# Recognition of a Bacteroidota ATPase domain protein by a helical minibinder

The target was a histidine kinase/HSP90-like ATPase domain-containing protein from Bacteroidota. Its binding site was largely helical, with exposed hydrophobic side chains among many acidic ones.

Target sequence: MVANDQSLTVRLIPEEIRKIEQFVDDICDQLFINDTYYGNILMSITELFQALCEKTPGETLKITYNTDYKQIKITAQPIDTEIINIIESDIEIENVLDGQFNKNVYLIKSLVDQYEVSDNALILNFDISALHNEIYKKRADQLHSYLENEKEKKKKEKSSDNI

Starting sequence of the 91-residue minibinder: DDDEKEEKKALIEMVFELEIAVKRVVIFRRRPERRGSDHHGATPPTHRVLRTLMRQLETVIATIESRLPGGGGDELERLFERLEEIMDRFA

Backbone model:
């Protein structure tokens, strides 16, 4: 069973990108996400991270993941007000190069299935419901069977180790 | 005018496609131990692919700078510098 809520807190300094990469790697491995969705998820978060590192260097960012196994929801908070305003604006592609963070935001919007802003939080949604449903189910069943076997093995080992 | 707007739109779209392609190659290299080592769509050598994509990106940027009033400005320069940093890490 995959945890349906995990969070990561990072500082907005370039070196912290490795923590974000590991966080996304762990989530996508647990859910058997294919490379296309993995790329979309990681790229959108790292684009956001890069913009925030430039705008509010050294500040703290909390990234939260949850899923209902049909969608992956990534929540990033807090987001700088200027970047929120750009997210809420409707930038046409021919104007993307006219502002400092326009490209980051436009690229994020092009990679996610939906997004929403709530106060100072950005929520990114990725629809995985049509993604390799048969393969996902098979691998989830295999993992479940493995974990049940490990539980029985640990119970037997603990009983054998009676002092 | 509409023709100039459509040309600018198309060139910027090519920049985004190339940027995404570069970043996907970098991302793929960072996930070498995917679930069970299934290698669907094995990739060519990363350095050759990145060099080809960067050459294509240089061409599109030069086209934007020469054919569009105002060019790409500071944002395309920043993009190219960032992507060169990625390439230097793979050198």
């Amino acid at each position: 069973m995959v945890a349906n809520d995990q969070s990561l807190t990072v500082r907005l300094i370039p070196e912290e990108i490795r923590k974000i990469e590991q966080f996304v790697d762990d989530i996508c491995d647990q859910l058997f996400i294919n490379d296309t969705y993995y790329g979309n998820i990681l790229m959108s978060i790292t684009e956001l991270f890069q913009a925030l590192c430039e705008k509010t260097p050294g500040e703290t960012l909390k990234i939260t993941y949850n899923t209902d196994y049909k969608q992956i929801k990534i929540t990033a908070q807090p987001i700088d007000t200027e970047i929120i305003n750009i997210i809420e604006s409707d930038i046409e592609i021919e104007n993307v190069l006219d502002g400092q963070f326009n490209k980051n935001v436009y690229l994020i919007k092009s990679l996610v299935d939906q997004y929403e802003v709530s106060d100072n939080a950005l929520i990114l949604n990725f629809d995985i419901s049509a993604l390799h449903n048969e393969i996902y189910k098979k691998r989830a069943d295999q993992l479940h069977s493995y974990l049940e076997n490990e539980k029985e093995k640990k119970k037997k080992e603990k009983s054998s180790d009676n002092i | 005018d509409d023709d100039e707007k459509e040309e600018k739109k198309a060139l910027i779209e090519m920049v985004f496609e190339l940027e995404i392609a570069v970043k996907r190659v970098v991302i793929f290299r960072r996930r070498p131990e995917r679930r069970g080592s299934d290698h669907h769509g094995a990739t060519p050598p990363t350095h050759r692919v990145l060099r080809t994509l960067m050459r294509q990106l240089e061409t599109v940027i030069a086209t934007i700078e020469s054919r569009l009033p105002g060019g790409g400005g500071d944002e395309l320069e920043r993009l190219f510098e960032r992507l060169e940093e990625i390439m230097d890490r793979f050198a």

All structures and binding changes described here were computed rather than measured in the laboratory.

The binder's first helix ran from target I93 and E94, across M43, to Y38. The following loop met target D29 and D35, while the third helix lay near target L97, K103 and E54. Each trial made several swaps in the parent, the best binder up to that point.

## Along the first helix

In trial 1, the I12->K/R24->Q/E75->K variant's predicted engagement with the target faded sharply. In the parent, I12 had nestled against target I93, E94 and L97, R24 had hydrogen-bonded to target N40 and the T36 backbone, and E75 had rested on target L97, G99 and Q100. The variant could not be placed reliably, so burial of a charge at position 12 was only one plausible cause.

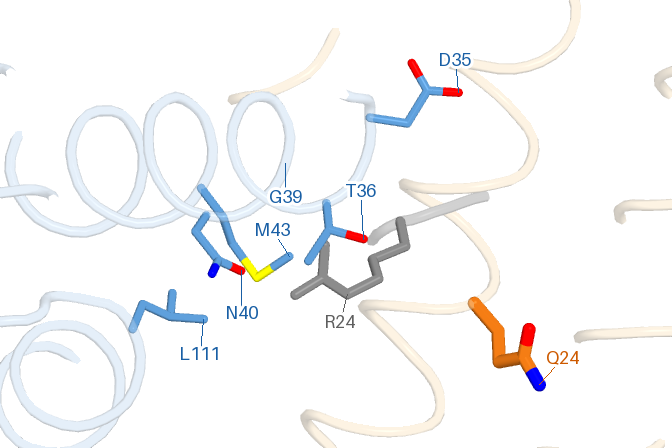
R24->Q, overlaid on the parent's pose near target T36, N40 and M43, with the old side chain gray, the new one orange and target residues blue. Each close-up shows one of several predicted models, with close polar atoms joined by dashes; the description keeps to bonds found in a majority of the models.

Carrying K8->Q/I12->V/R31->K, the binder of trial 2 formed a far weaker modelled interaction than the parent. Binder K8 had bonded to the backbone of target E94, and binder R31 had paired with target D29 and D35. Valine offers less nonpolar surface than isoleucine, and lysine spans carboxylates less readily than arginine, but no trustworthy complex emerged to show which mattered.

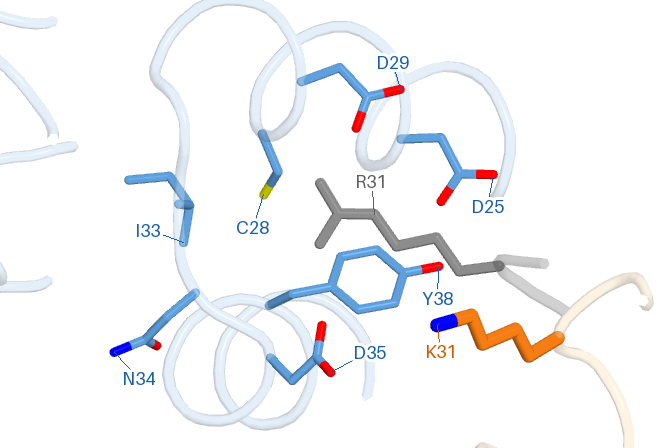
R31->K, superimposed on the parent's pose beside target D29, D35 and Y38.

The predicted effect of F16->T/I27->A on affinity, in trial 3, was severely detrimental. Binder F16 had covered target I93, V96, K103 and Y106, while binder I27 had lain against target Y38, G39, L42 and M43. The smaller replacements probably left these patches underfilled, although the variant's position was uncertain.

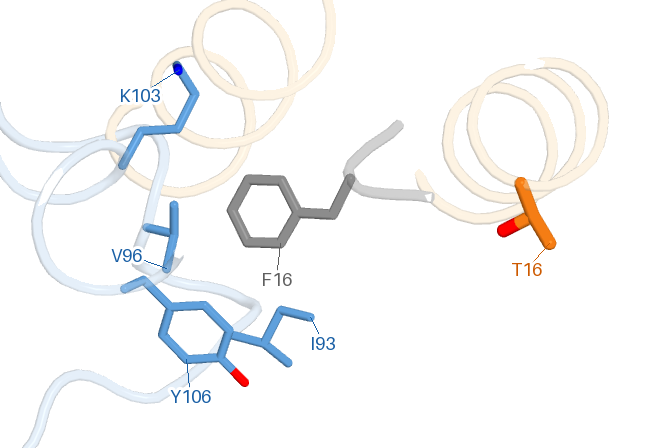
F16->T, laid onto the parent's pose among target I93, V96, K103 and Y106.

Following E19->N/I27->L in trial 4, the binder was expected to bind much less tightly. Binder E19 had formed a salt bridge with target K103, despite sitting near the like charge of target E47. Neutral asparagine could not supply that bridge, and leucine moved the branch point at position 27. With no dependable new geometry, either remained suspect.

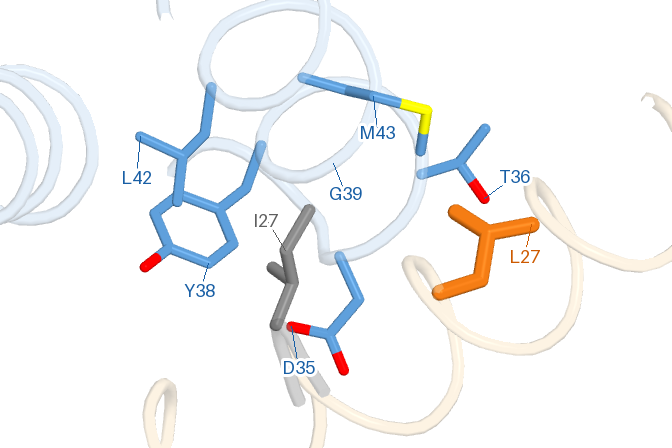
I27->L, overlaid on the parent's pose near target Y38, G39, L42 and M43.

## Around target G99 and K103

In trial 5, K9->I/E75->Q produced tighter predicted binding. Binder K9 had touched target I93, whereas isoleucine reached E94 as well. At binder position 75, glutamine exchanged glutamate's packing for a hydrogen bond to the backbone of target G99. An amide can donate to a backbone carbonyl, which a carboxylate cannot. Binder F16 also gained contact with target L107. Either swap could have been responsible, and both entered the new parent.

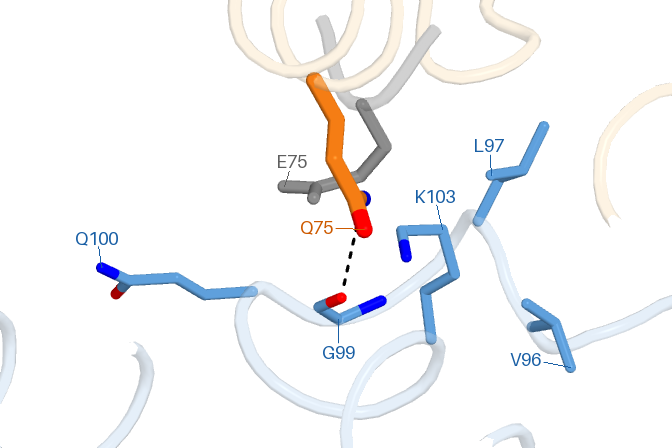
E75->Q beside target L97, G99 and Q100.

Once E19->Q/R89->V was made in trial 6, the binder was predicted to grip far more loosely than the parent, and its placement became unreliable. Binder E19 and R89 had each sat near a like charge, target E47 and R18 respectively. Any relief from repulsion may have been outweighed by giving up the salt bridge to target K103.

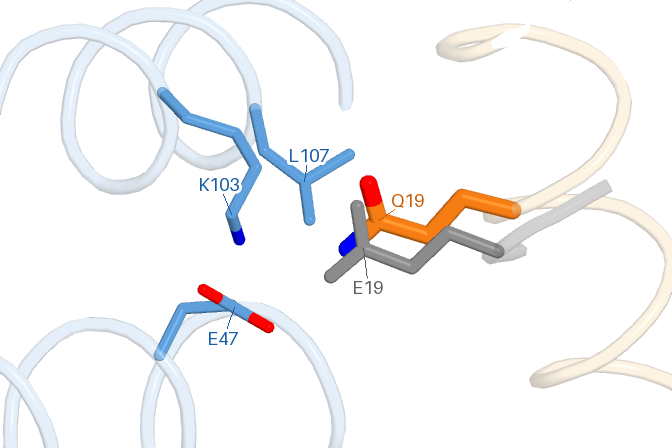
E19->Q near target E47, K103 and L107.

In trial 7, the Q75->S/R89->D variant's computed engagement fell steeply, leaving no credible bound arrangement. Serine may have been too short to reach the backbone of target G99 as glutamine had. Aspartate was in principle a better neighbour for target R18, but its own effect could not be separated.

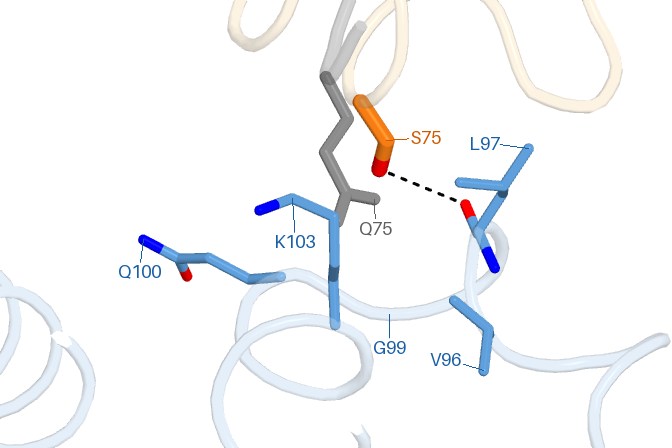
Q75->S near target L97, G99 and Q100.

With F16->L/F28->H/R55->A, the binder of trial 8 formed a stronger predicted interaction than the parent. Leucine kept contact with target K103, Y106 and L107 but relinquished I93 and V96. Histidine only grazed target D35, where phenylalanine had rested, and position 55 had no lasting partner before or after. Binder I27 also lost target M43. These contacts did not explain the gain, though a polar ring may have suited the aspartate better. All three swaps were carried forward.

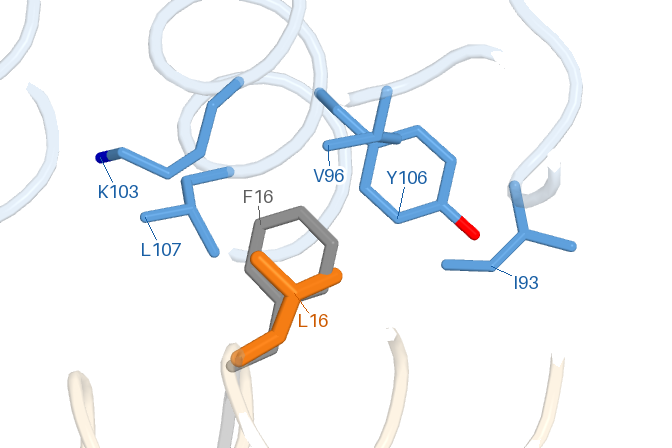
F16->L among target I93, V96, K103, Y106 and L107.

## Target Y38 and its acidic neighbours

The expected effect of I9->F/R31->K on affinity, in trial 9, was detrimental. Phenylalanine touched the same target residues as isoleucine, but binder K5 lost its salt bridge to target E94. Lysine at position 31 kept the bridge to target D29 and touched D25 instead of Y38. Together with trial 2, this suggested a preference for arginine's flat guanidinium group beside the tyrosine, without isolating it.

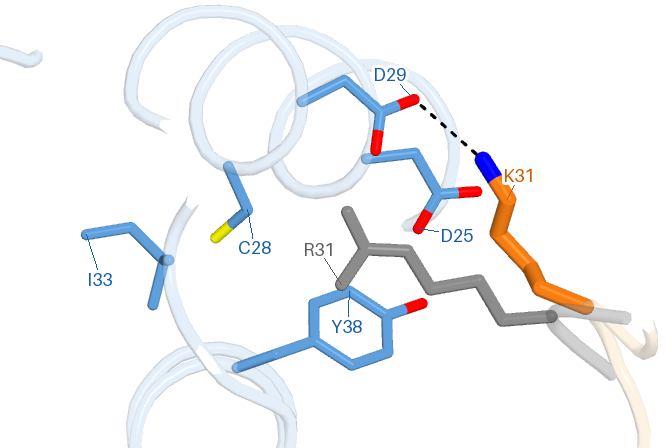
R31->K beside target D25, D29 and Y38.

After I20->L/R30->Y in trial 10, the binder was predicted to bind about as tightly as the parent, which was retained. Leucine preserved the contacts with target M43 and L107. Tyrosine forfeited arginine's salt bridges to target E21 and D25 and its hydrogen bond to Y38, while binder I27 regained target M43. Those polar links were perhaps dispensable, or their loss was offset by packing.

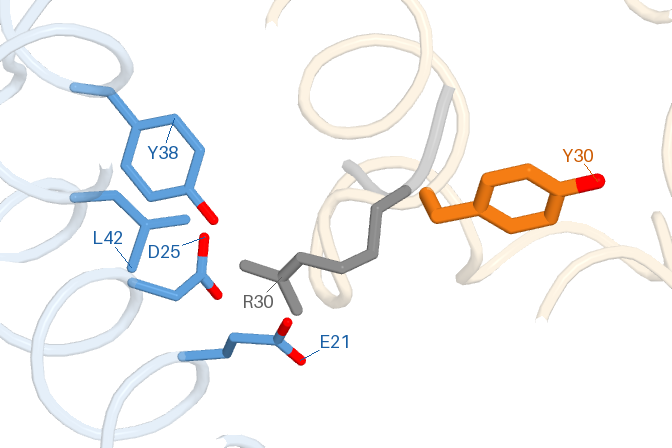
R30->Y near target E21, D25 and Y38.

What I27->M/R34->N produced in trial 11 was tighter modelled binding. Methionine, long and flexible, reached target M43 while keeping Y38 and L42. In the binder's loop, asparagine hydrogen-bonded to target D35, which arginine had merely brushed. Binder R24 regained its bond to the backbone of target T36, and binder R31 engaged target D35 and the I33 backbone. The whole region appeared better seated, and this variant became the parent.

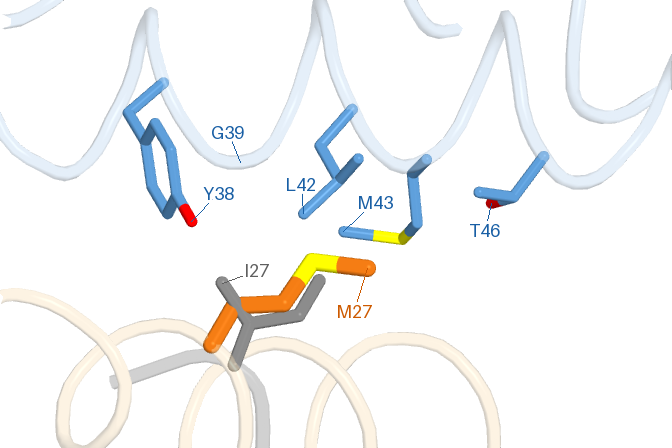
I27->M against target Y38, L42 and M43.

With K5->R/M27->F/R89->A in place in trial 12, the predicted grip was about as tight as the parent's. Arginine kept the bridge to target E94 and added packing there, while phenylalanine met the same target residues as methionine. Alanine removed both an attraction to target E21 and a repulsion from R18, which may have cancelled. The swaps were not kept.

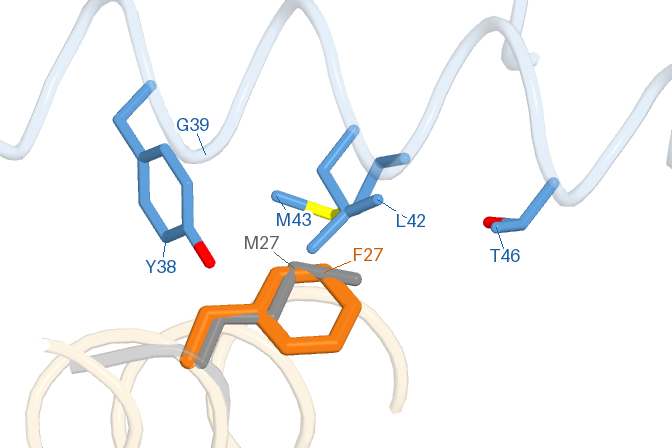
M27->F against target Y38, L42 and M43.

In trial 13, the R24->Q/N34->R variant's predicted engagement weakened. Glutamine lost arginine's hydrogen bonds to target T36 and N40 and scarcely reached M43. Binder R34 formed a salt bridge with target D35, but binder H28 lost its bond to that aspartate, and binder I9 slipped from target E94. As in trial 1, the loss of binder R24 was a plausible but unisolated cause.

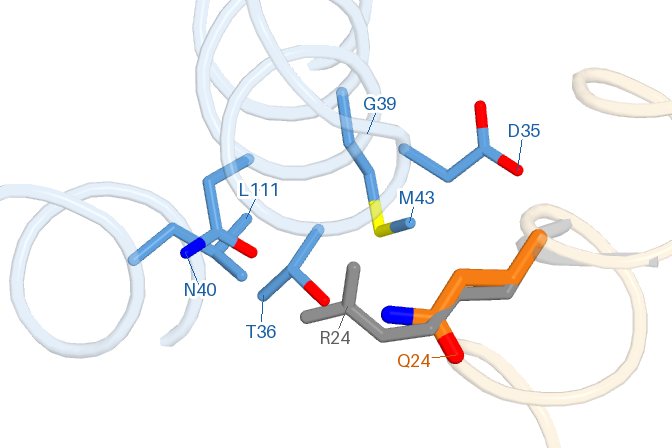
R24->Q near target T36, N40 and M43.

## The flanks and the second helix

Carrying K5->R/T46->S/L79->E, the binder of trial 14 roughly matched the parent's computed interaction, and the parent stayed. Arginine again added packing against target E94, and binder position 46 remained without a steady partner. Glutamate traded leucine's contact with target K103 for proximity to negatively charged E47. Shifts elsewhere may have balanced this: binder K8 paired with target D98, and binder L16 and L76 gained packing, although binder Q75 lost a backbone bond to target L97.

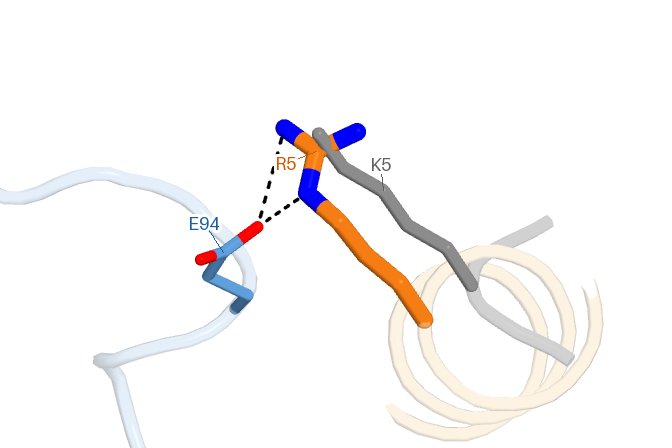
K5->R beside target E94.

For P45->T/V49->Y, in trial 15, essentially no effect on affinity was expected. Neither binder position, in the loop and second helix respectively, touched the target consistently before or after, which probably explained the indifference. Neither swap was retained.

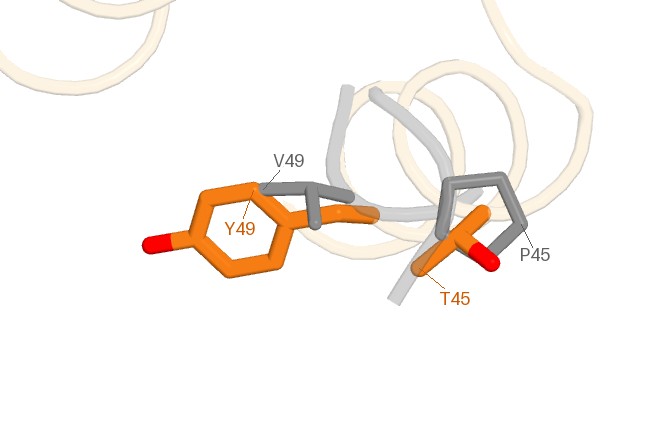
P45->T/V49->Y, with no target residue close enough to be drawn.

## The assembled interface

The best design came from trial 11 and was predicted to bind far better than the start, with a confidently modelled interface. It carried K9->I/F16->L/I27->M/F28->H/R34->N/R55->A/E75->Q.

Final sequence: DDDEKEEKIALIEMVLELEIAVKRVVMHRRRPENRGSDHHGATPPTHRVLRTLMAQLETVIATIESRLPGGGGDQLERLFERLEEIMDRFA

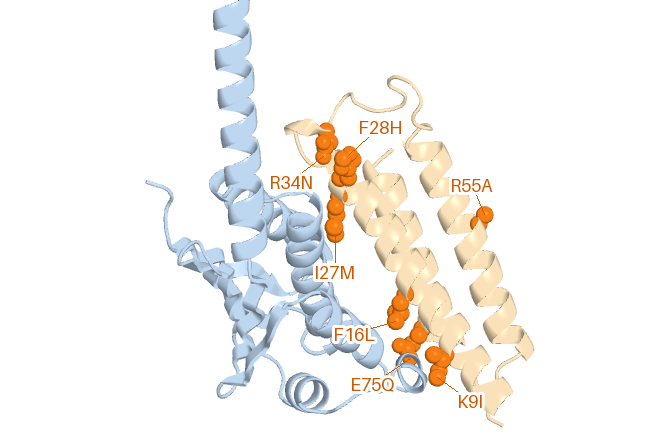
The final complex, with the target pale blue, the binder pale orange and side chains that differ from the start as orange spheres.

Because no swap was tested alone, the target's preferences remained inferences. The predictions favored a hydrophobic stripe on the binder's first helix: isoleucines at 9 and 12 against target I93, leucine at 16 against target Y106 and L107, isoleucine or leucine at 20, and methionine or phenylalanine at 27 against target Y38, L42 and M43.

Around that stripe they favored binder E19 for target K103, binder R24 for target T36 and N40, and binder R31 for target D29 and D35. Polar histidine and asparagine at binder positions 28 and 34 suited target D35, and glutamine at 75 suited the backbone around target G99. Binder positions 5, 30, 79 and 89 appeared to tolerate some change. The predictions disfavored designs that charged or shortened position 12, put small residues at both 16 and 27, neutralized 19, replaced the arginines at 24 or 31, or placed lysine or serine at 75.